A binder for this site has to satisfy several kinds of chemistry at once. The surface offers exposed aromatic rings and a methionine, which favor nonpolar partners, but lysine and glutamate side chains lie close by, and stretches of backbone can still form hydrogen bonds. Each binder side chain must therefore suit its own small neighborhood.

The target is 7,8-dihydroneopterin aldolase from *Peptostreptococcus*, an enzyme of folate biosynthesis. Every structure and every effect on binding described here was computed with a structure prediction model; none was measured.

Target sequence: MDKLILKSCKFYGYHGSAENERMFGQSFIVDVELYLDTRLAGETDLVSDAVDYGRVYDIIEDHVENESFSLIESLAEKISSNVLEEFAIVNGILVRIKKPQSKIMGKYDYVAIEIERFRE

Starting binder, a minibinder of 86 residues: MSEREERIRERVRRIFERLREEYGGLDPEDILAAALQEAQTIDDVEDLVLLQREVKREAKAQGAEGVVEVMEALNEAFQRFIERNR

Modelled complex:
Amino acid sequence: MDKLILKSCKFYGYHGSAENERMFGQSFIVDVELYLDTRLAGETDLVSDAVDYGRVYDIIEDHVENESFSLIESLAEKISSNVLEEFAIVNGILVRIKKPQSKIMGKYDYVAIEIERFRE
Amino acid sequence: MSEREERIRERVRRIFERLREEYGGLDPEDILAAALQEAQTIDDVEDLVLLQREVKREAKAQGAEGVVEVMEALNEAFQRFIERNR
Repeated sequence: MDKLILKSCKFYGYHGSAENERMFGQSFIVDVELYLDTRLAGETDLVSDAVDYGRVYDIIEDHVENESFSLIESLAEKISSNVLEEFAIVNGILVRIKKPQSKIMGKYDYVAIEIERFRE
Repeated sequence: MSEREERIRERVRRIFERLREEYGGLDPEDILAAALQEAQTIDDVEDLVLLQREVKREAKAQGAEGVVEVMEALNEAFQRFIERNR
């Protein structure tokens, strides 16, 4: 299946169940994979036949930086639903969100959620 | 906007004016140093939260680079302060 990939998008946001996370924030690394048929854009060479990945990036940035959820699962759901709503050509999306600042235990590099959602 | 928020916003506006005038730009290291210097006169956690958020807002509004890294460094510094004074 053809994909458009935005990899390692880094933002500063205020998500988390701990008060300190909501108050002072932390960085989040977001990956998305958009599932679509890319043949038309490849044949026409027209920008209008492709997904505007700059707009996709702006949607992700807005949700990560301008909202505050207790759970990164909720953030991932919001990103997936809004991208699917805005881009009709996209048949499905994978969203991965990493929290690289979990250092209390020292046992992990990061905690992450990864979801996959398809158009209904 | 609250009077508290307006006061902090004004302090941050002055930081960015000084950075442009004295340093000719908005390098992330200069933003970080100026924000940390301003924080030295703040002992209220709520005001530190506002300072941090306003620095982010202003830096992004002015197109500064390295904003995420500045915020990470500010967060680390504020966490160490909170831990020592808990």

On the target, the site comprises K10, F11 and Y12 on a strand, Y14 and G25 in loops, N20, R22, M23 and F24 in a helix, S27 on another strand, and E61 and E65 on a further helix. The binder meets it with its helices 3 and 4. In the starting design, V45, V49, F78 and I82 lay against the target's F24, while K56 and K60 paired with its glutamates and E72 with its K10. This design was the first current lead; each step below made one or two replacements in the lead of the moment.

### Step 1: L48→K

This replacement put lysine at position 48 of helix 3. Tagged with L48→K, the binder was predicted to bind the target far less readily, and the current lead stood. L48 had made only slight contact with the target's F24. The model gave no reliable placement for the variant, so its new contacts cannot be described. A likely reason is that a charged side chain is poorly suited to a place beside an aromatic ring.

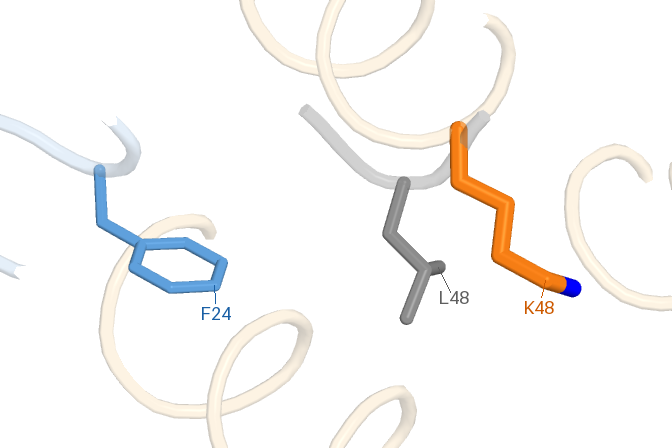
L48→K near the target's F24, with the old side chain in gray, the new one in orange and the target residue in blue. Each close-up shows one of several predicted models, with close polar atoms joined by dashes; a bond that most other predictions lack is treated as absent in the text.

### Step 2: Q52→F and I82→L

Two replacements came together, Q52→F on helix 3 and I82→L on helix 4. With both installed, the design was predicted to prove a far inferior binder, and it was not carried forward. Q52 had hydrogen-bonded to the target's Y12 and Y14 and to the backbone of F24; I82 had rested against F24. The variant's pose was again unreliable. Phenylalanine cannot make the side-chain hydrogen bonds of glutamine, which may have contributed, but the two effects cannot be separated.

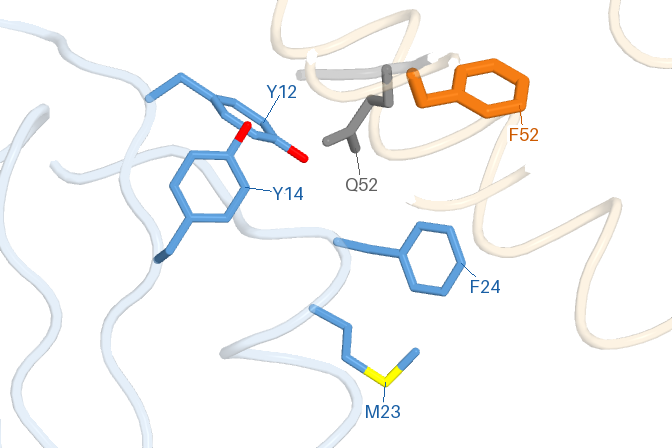
Q52→F and I82→L laid onto the earlier design's pose, with the target's Y12, Y14, M23 and F24.

### Step 3: V68→L

Here a helix 4 valine became the slightly larger leucine. With V68→L in place, binding to the target was predicted to be weaker than for the current lead, which was kept. V68 had touched the target's K10 and F11, and L68 reached Y12 as well. Elsewhere, however, binder E72 lost its salt bridge with K10 and binder K56 its contact with Y12, although R53 gained a hydrogen bond to the backbone of M23. The extra bulk probably disturbed its neighbors more than it helped.

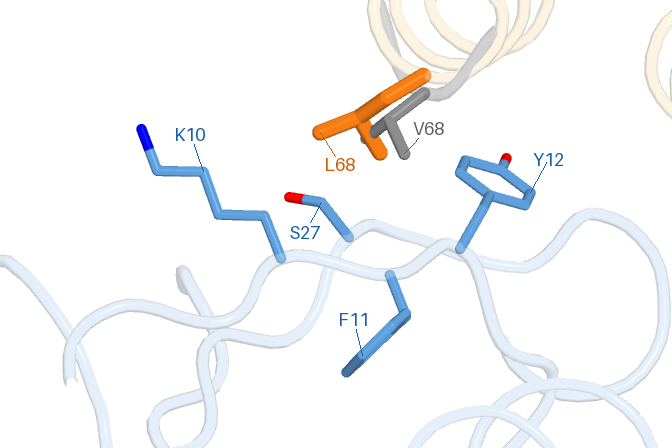
V68→L beside the target's K10, F11, Y12 and S27.

### Step 4: K56→F and V68→P

K56→F on helix 3 was paired with V68→P on helix 4. Tagged with both, the binder was predicted to bind the target about as readily as before, so the current lead remained. K56 had formed a salt bridge with the target's E65 and a hydrogen bond to the backbone of Y12. F56 gave these up but lay against Y12, Y14 and E65. P68 still touched K10 and F11. Binder E69 gained a salt bridge with K10, while Q52 lost its hydrogen bond to Y12 and V45 its contact with F24. Gains and losses may have offset one another, but the pair does not show what either replacement did alone.

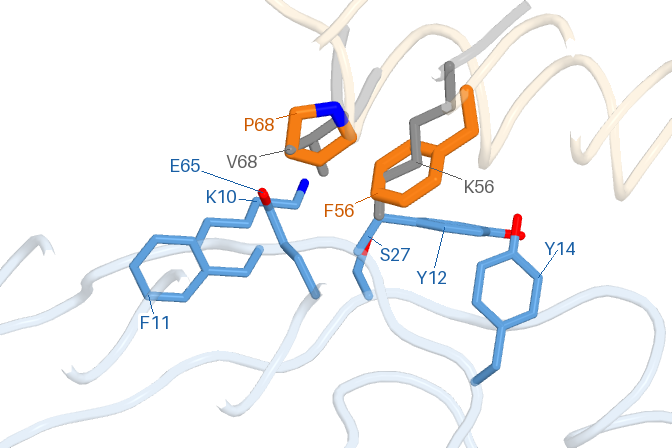
K56→F and V68→P with the target's K10, F11, Y12, Y14, S27 and E65.

### Step 5: M71→I

At position 71 of helix 4, methionine gave way to isoleucine. With M71→I installed, the design was predicted to prove an inferior binder, and the current lead was retained. Both side chains lay against the target's Y12. The losses came elsewhere: binder Q52 no longer hydrogen-bonded to Y12 or touched F24, and N75 lost its hydrogen bond to the backbone of G25. Isoleucine is branched and less flexible than methionine, so it may have fitted here only at its neighbors' expense.

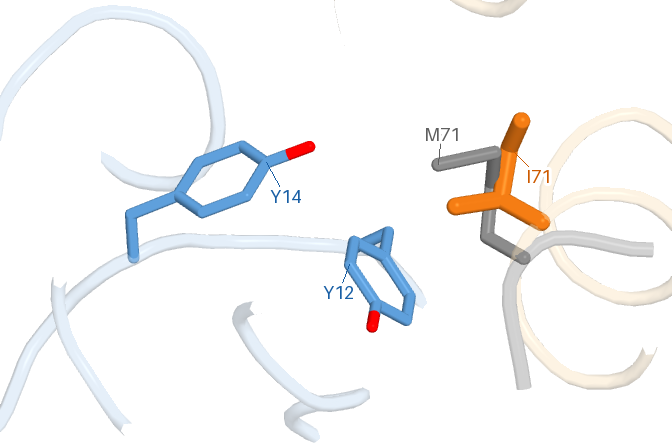
M71→I with the target's Y12 and Y14.

### Step 6: E72→Y

This replacement exchanged an acidic residue of helix 4 for an aromatic one. With E72→Y in place, binding to the target was predicted to be far weaker than for the current lead, which did not change. E72 had formed a salt bridge with the target's K10, hydrogen-bonded to S27, and touched Y12 and S27. Y72 kept only slight contact with Y12 and S27. The loss of a negative charge facing a lysine is the simplest explanation.

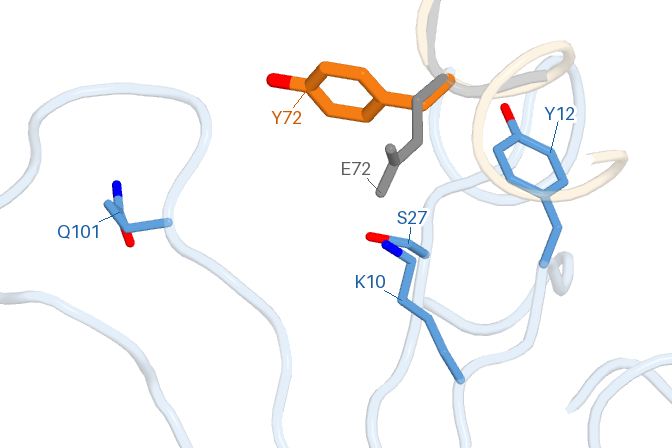
E72→Y with the target's K10, Y12, S27 and Q101.

### Step 7: V49→S

On helix 3, the nonpolar V49 was replaced by the smaller, polar serine. Tagged with V49→S, the binder was predicted to bind the target more readily, and it became the current lead. V49 had rested against the target's M23 and F24. S49 kept both contacts and added a side-chain hydrogen bond to the backbone of M23, while binder L48 now lay against F24 too. The added hydrogen bond, won without losing the nonpolar contacts, plausibly accounts for the gain.

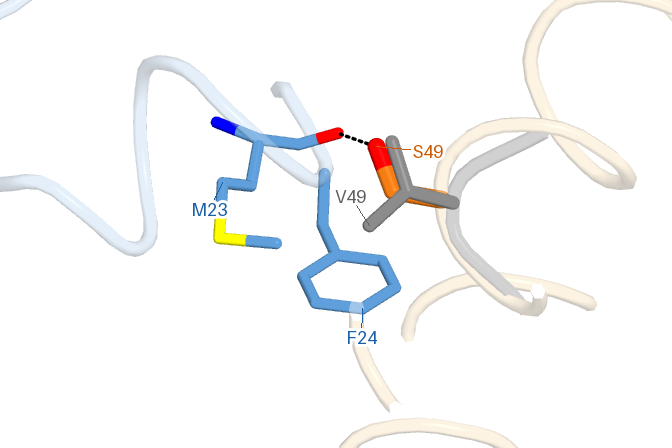
V49→S with the target's M23 and F24.

### Step 8: K56→F

K56→F returned, this time alone and in the new lead. With it installed, the design was predicted to prove a superior binder, and it was carried forward. K56 had made a salt bridge with the target's E65, along with hydrogen bonds to the backbone of Y12 and E65. F56 replaced these with contacts to Y12, Y14 and E65. An aromatic ring probably suits the two tyrosines better than a charged chain does. That V68→P had offset a similar gain in step 4 is possible, though the lead was different then.

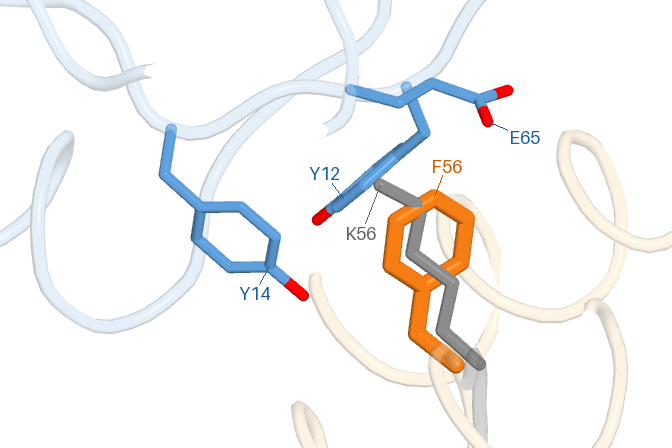
K56→F with the target's Y12, Y14 and E65.

### Step 9: Q40→E

Q40, on helix 2, became glutamate. With Q40→E in place, binding to the target was predicted to be about the same as for the current lead, which stayed. Neither side chain made steady contact with the target. A change of charge this far from the interface would be expected to matter little.

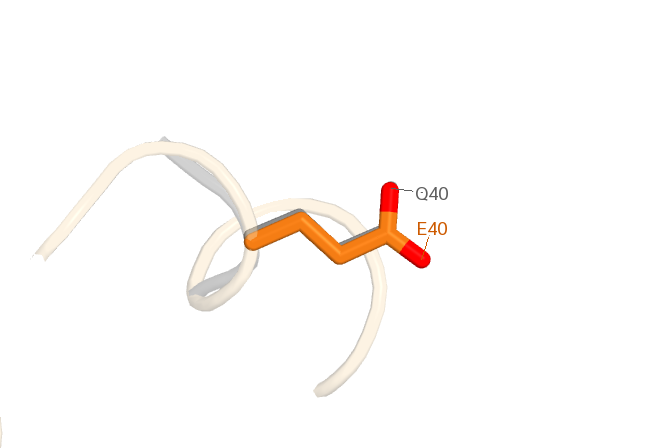
Q40→E, with no target residue close enough to be drawn.

### Step 10: R53→P and V68→I

R53→P on helix 3 came with V68→I on helix 4. Tagged with both, the binder was predicted to bind the target far less readily, and the current lead was kept. R53 had touched the target's Y14 and hydrogen-bonded to the backbone of R22; P53 kept only the first contact. I68 touched K10, F11 and Y12, just as V68 had. Binder S49 also lost its hydrogen bond to the backbone of M23, and V45 and L48 lost contact with F24. Proline cannot replace arginine's hydrogen bond and tends to disrupt helices, which may explain much of the drop, but isoleucine's share is unknown.

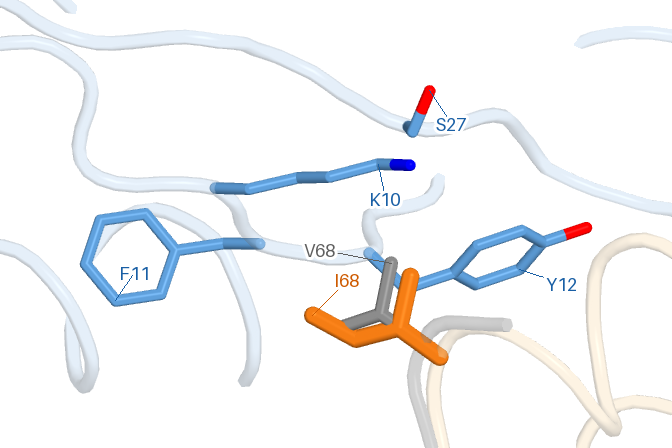
V68→I with the target's K10, F11, Y12 and S27.

### Step 11: M71→N

Position 71 was tried again, now with the shorter, polar asparagine. With M71→N installed, the design was predicted to prove a far inferior binder, so it was set aside. N71 still touched the target's Y12, but binder F56 lost its contact with Y14. New contacts from V45 to M23 and from E69 to K10 did not make up for this. Asparagine probably offers Y12 too little nonpolar surface.

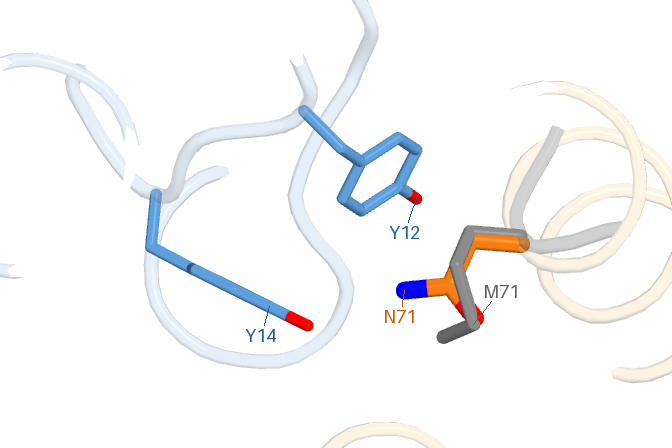
M71→N with the target's Y12 and Y14.

### Step 12: E46→Q

E46, on helix 3, exchanged its charge for a neutral amide of similar size. With E46→Q in place, binding to the target was predicted to be about the same as for the current lead, which held its place. Both side chains only grazed the target's M23. With so little contact, the charge apparently had nothing important to act on.

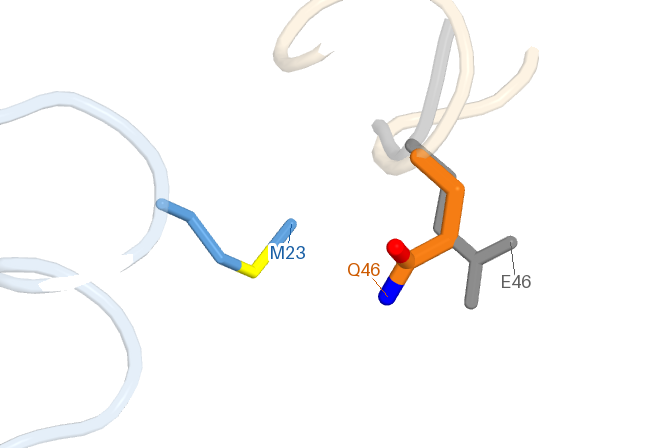
E46→Q with the target's M23.

### Step 13: Q52→D

Q52→D put a shorter, acidic side chain on helix 3. Tagged with it, the binder was predicted to bind the target as readily as before, and the current lead was unchanged. D52 kept the hydrogen bond to the target's Y14 and the contact with F24, but lost the hydrogen bonds to Y12 and to the backbone of F24. Binder Q79 also lost its hydrogen bond to N20, while V45 gained contact with M23. The contacts alone do not explain why these losses cost so little.

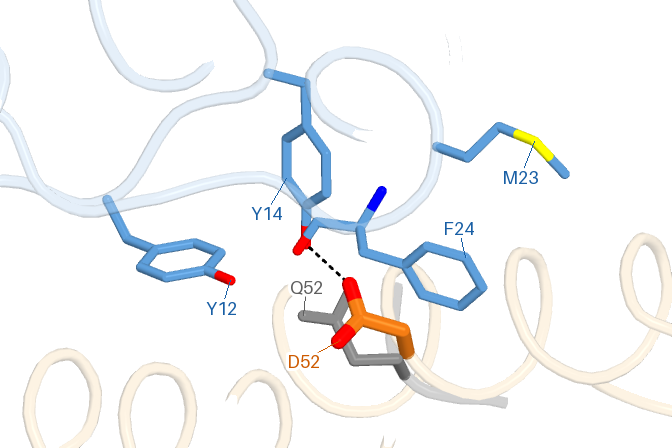
Q52→D with the target's Y12, Y14, M23 and F24.

### Step 14: K60→R

On helix 3, one positively charged residue replaced another. With K60→R installed, the design was predicted to prove an equivalent binder, and the current lead was retained. K60 had formed salt bridges with the target's E61 and E65, and R60 formed both as well. The preserved charge is the likely reason for the even result.

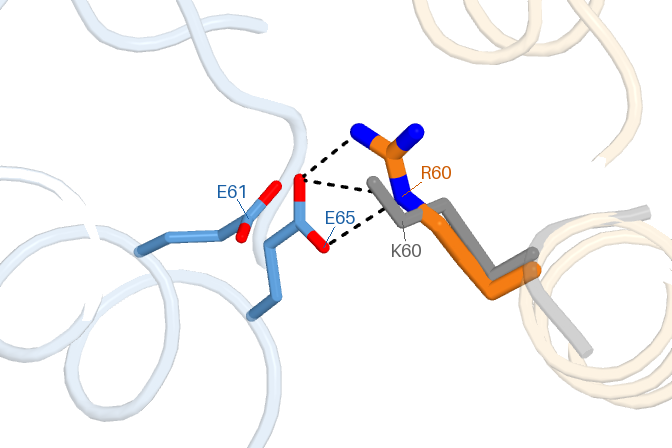
K60→R with the target's E61 and E65.

### Step 15: E46→N and E69→W

E46→N on helix 3 was joined by E69→W on helix 4. With both in place, binding to the target was predicted to be about the same as for the current lead, which remained. N46 grazed the target's M23, as E46 had. E69 had made slight contact with K10, and W69 made no steady contact at all. Both positions probably lie too near the edge of the interface to matter much, though offsetting effects cannot be excluded.

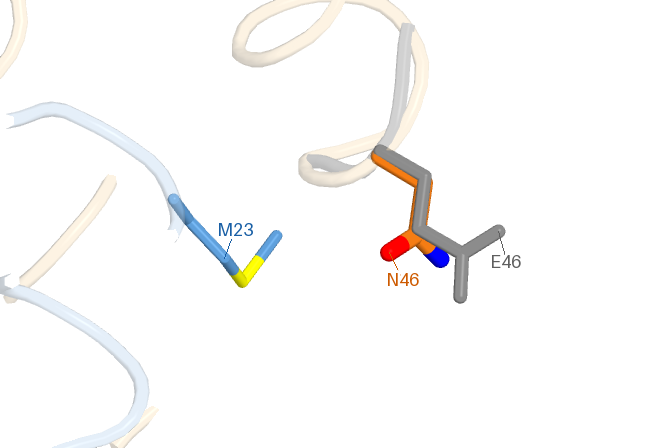
E46→N with the target's M23.

### Step 16: V68→F

The helix 4 valine was now replaced by a large aromatic residue. Tagged with V68→F, the binder was predicted to bind the target far less readily, and the current lead stood. F68 kept contact with the target's K10 and F11 and gained S27, but lost Y12. Binder E72 lost both its salt bridge with K10 and its contact with S27, and Q79 lost its hydrogen bond to N20. The ring was probably too large for the space beside E72.

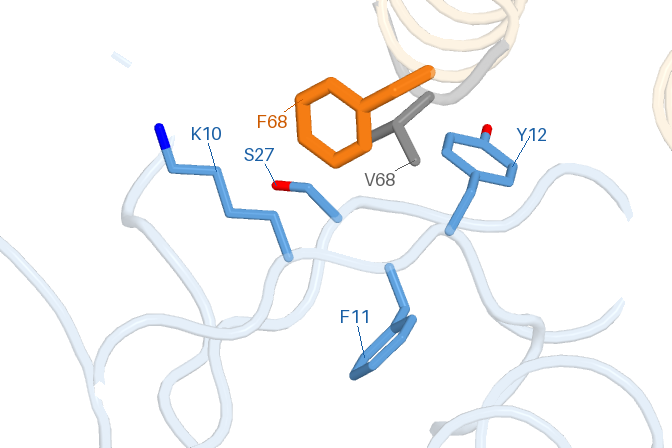
V68→F with the target's K10, F11, Y12 and S27.

### Step 17: Q52→N and F78→I

Q52→N on helix 3 came with F78→I on helix 4. With both installed, the design was predicted to prove a superior binder, and it became the current lead. N52 kept the hydrogen bonds to the target's Y14 and to the backbone of F24, losing only the one to Y12. I78 lay against F24, as F78 had, and binder N75 gained contact with F24. The contacts do not clearly explain the gain, nor can it be assigned to either replacement.

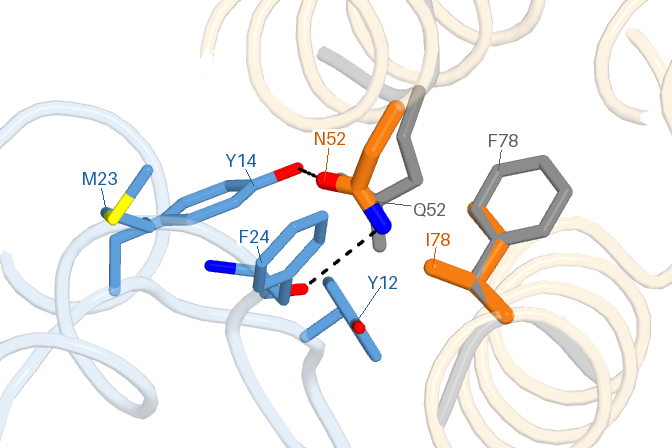
Q52→N and F78→I with the target's Y12, Y14, M23 and F24.

### Step 18: S49→Y

At position 49 of helix 3, the small serine became tyrosine. With S49→Y in place, binding to the target was predicted to be far weaker than for the current lead, which was kept. Y49 still touched the target's M23 and F24, but the hydrogen bond to the backbone of M23 was gone. Binder L48 lost its contact with F24, and Q79 its hydrogen bond to N20. Tyrosine is probably too bulky for this position.

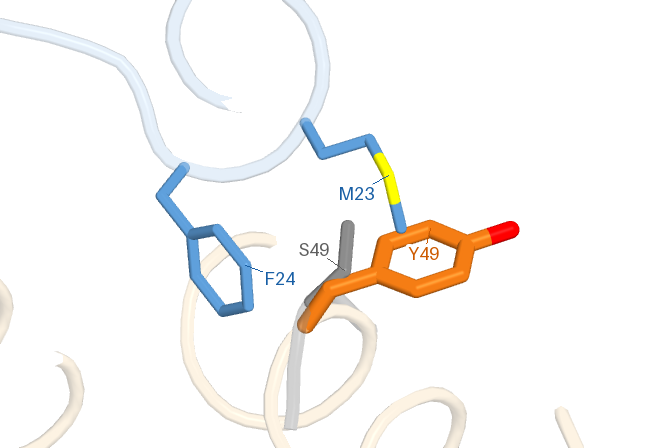
S49→Y with the target's M23 and F24.

### The final design and what the site wants

The best design overall was the lead from step 17, which carries V49→S, Q52→N, K56→F and F78→I. It was predicted to bind far better than the starting design.

Final sequence: MSEREERIRERVRRIFERLREEYGGLDPEDILAAALQEAQTIDDVEDLSLLNREVFREAKAQGAEGVVEVMEALNEAIQRFIERNR

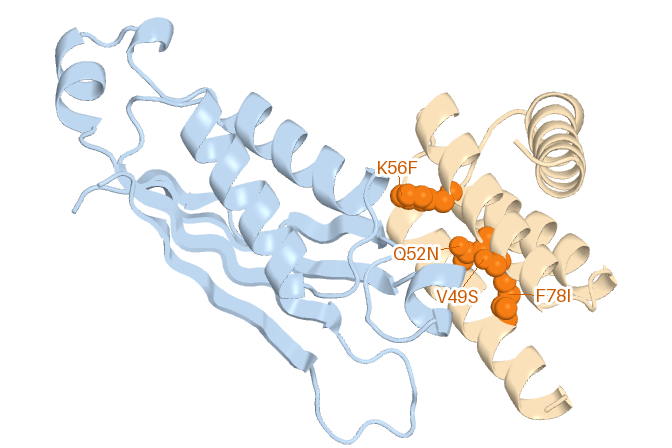
The whole final complex, with the target in pale blue, the binder in pale orange, and the side chains that differ from the start as orange spheres.

The predictions favor a binder that presents two helices, each position matched to its surroundings. Around the target's F24 they favor nonpolar side chains, supplied here by V45, L48, I78 and I82; a lysine at 48 was strongly disfavored. Position 49, beside M23 and F24, favored a small polar residue: serine was preferred to valine, and tyrosine fared far worse.

Facing Y12 and Y14, position 56 favored phenylalanine over lysine, and position 71 favored methionine over isoleucine or asparagine. Position 52 seems to suit a polar side chain. Glutamine and aspartate were predicted to be about equal, while the evidence for asparagine and against phenylalanine came from paired replacements.

Charge matters where the target offers its opposite. E72 answers K10, and tyrosine was a poor substitute; at position 60, lysine and arginine served E61 and E65 equally well. Position 68 is best kept as valine, since leucine was predicted to be worse and phenylalanine far worse. Isoleucine and proline were tried there only in pairs, so their own effects remain open. R53 also seems worth keeping for its hydrogen bond to the backbone of R22, though its loss was tested only alongside another replacement.

The predictions therefore advise against bulk at 49 and 68, a positive charge at 48, and the loss of the negative charge at 72. Positions 40 and 46 appear tolerant, and may be better used for other needs of the protein than for binding.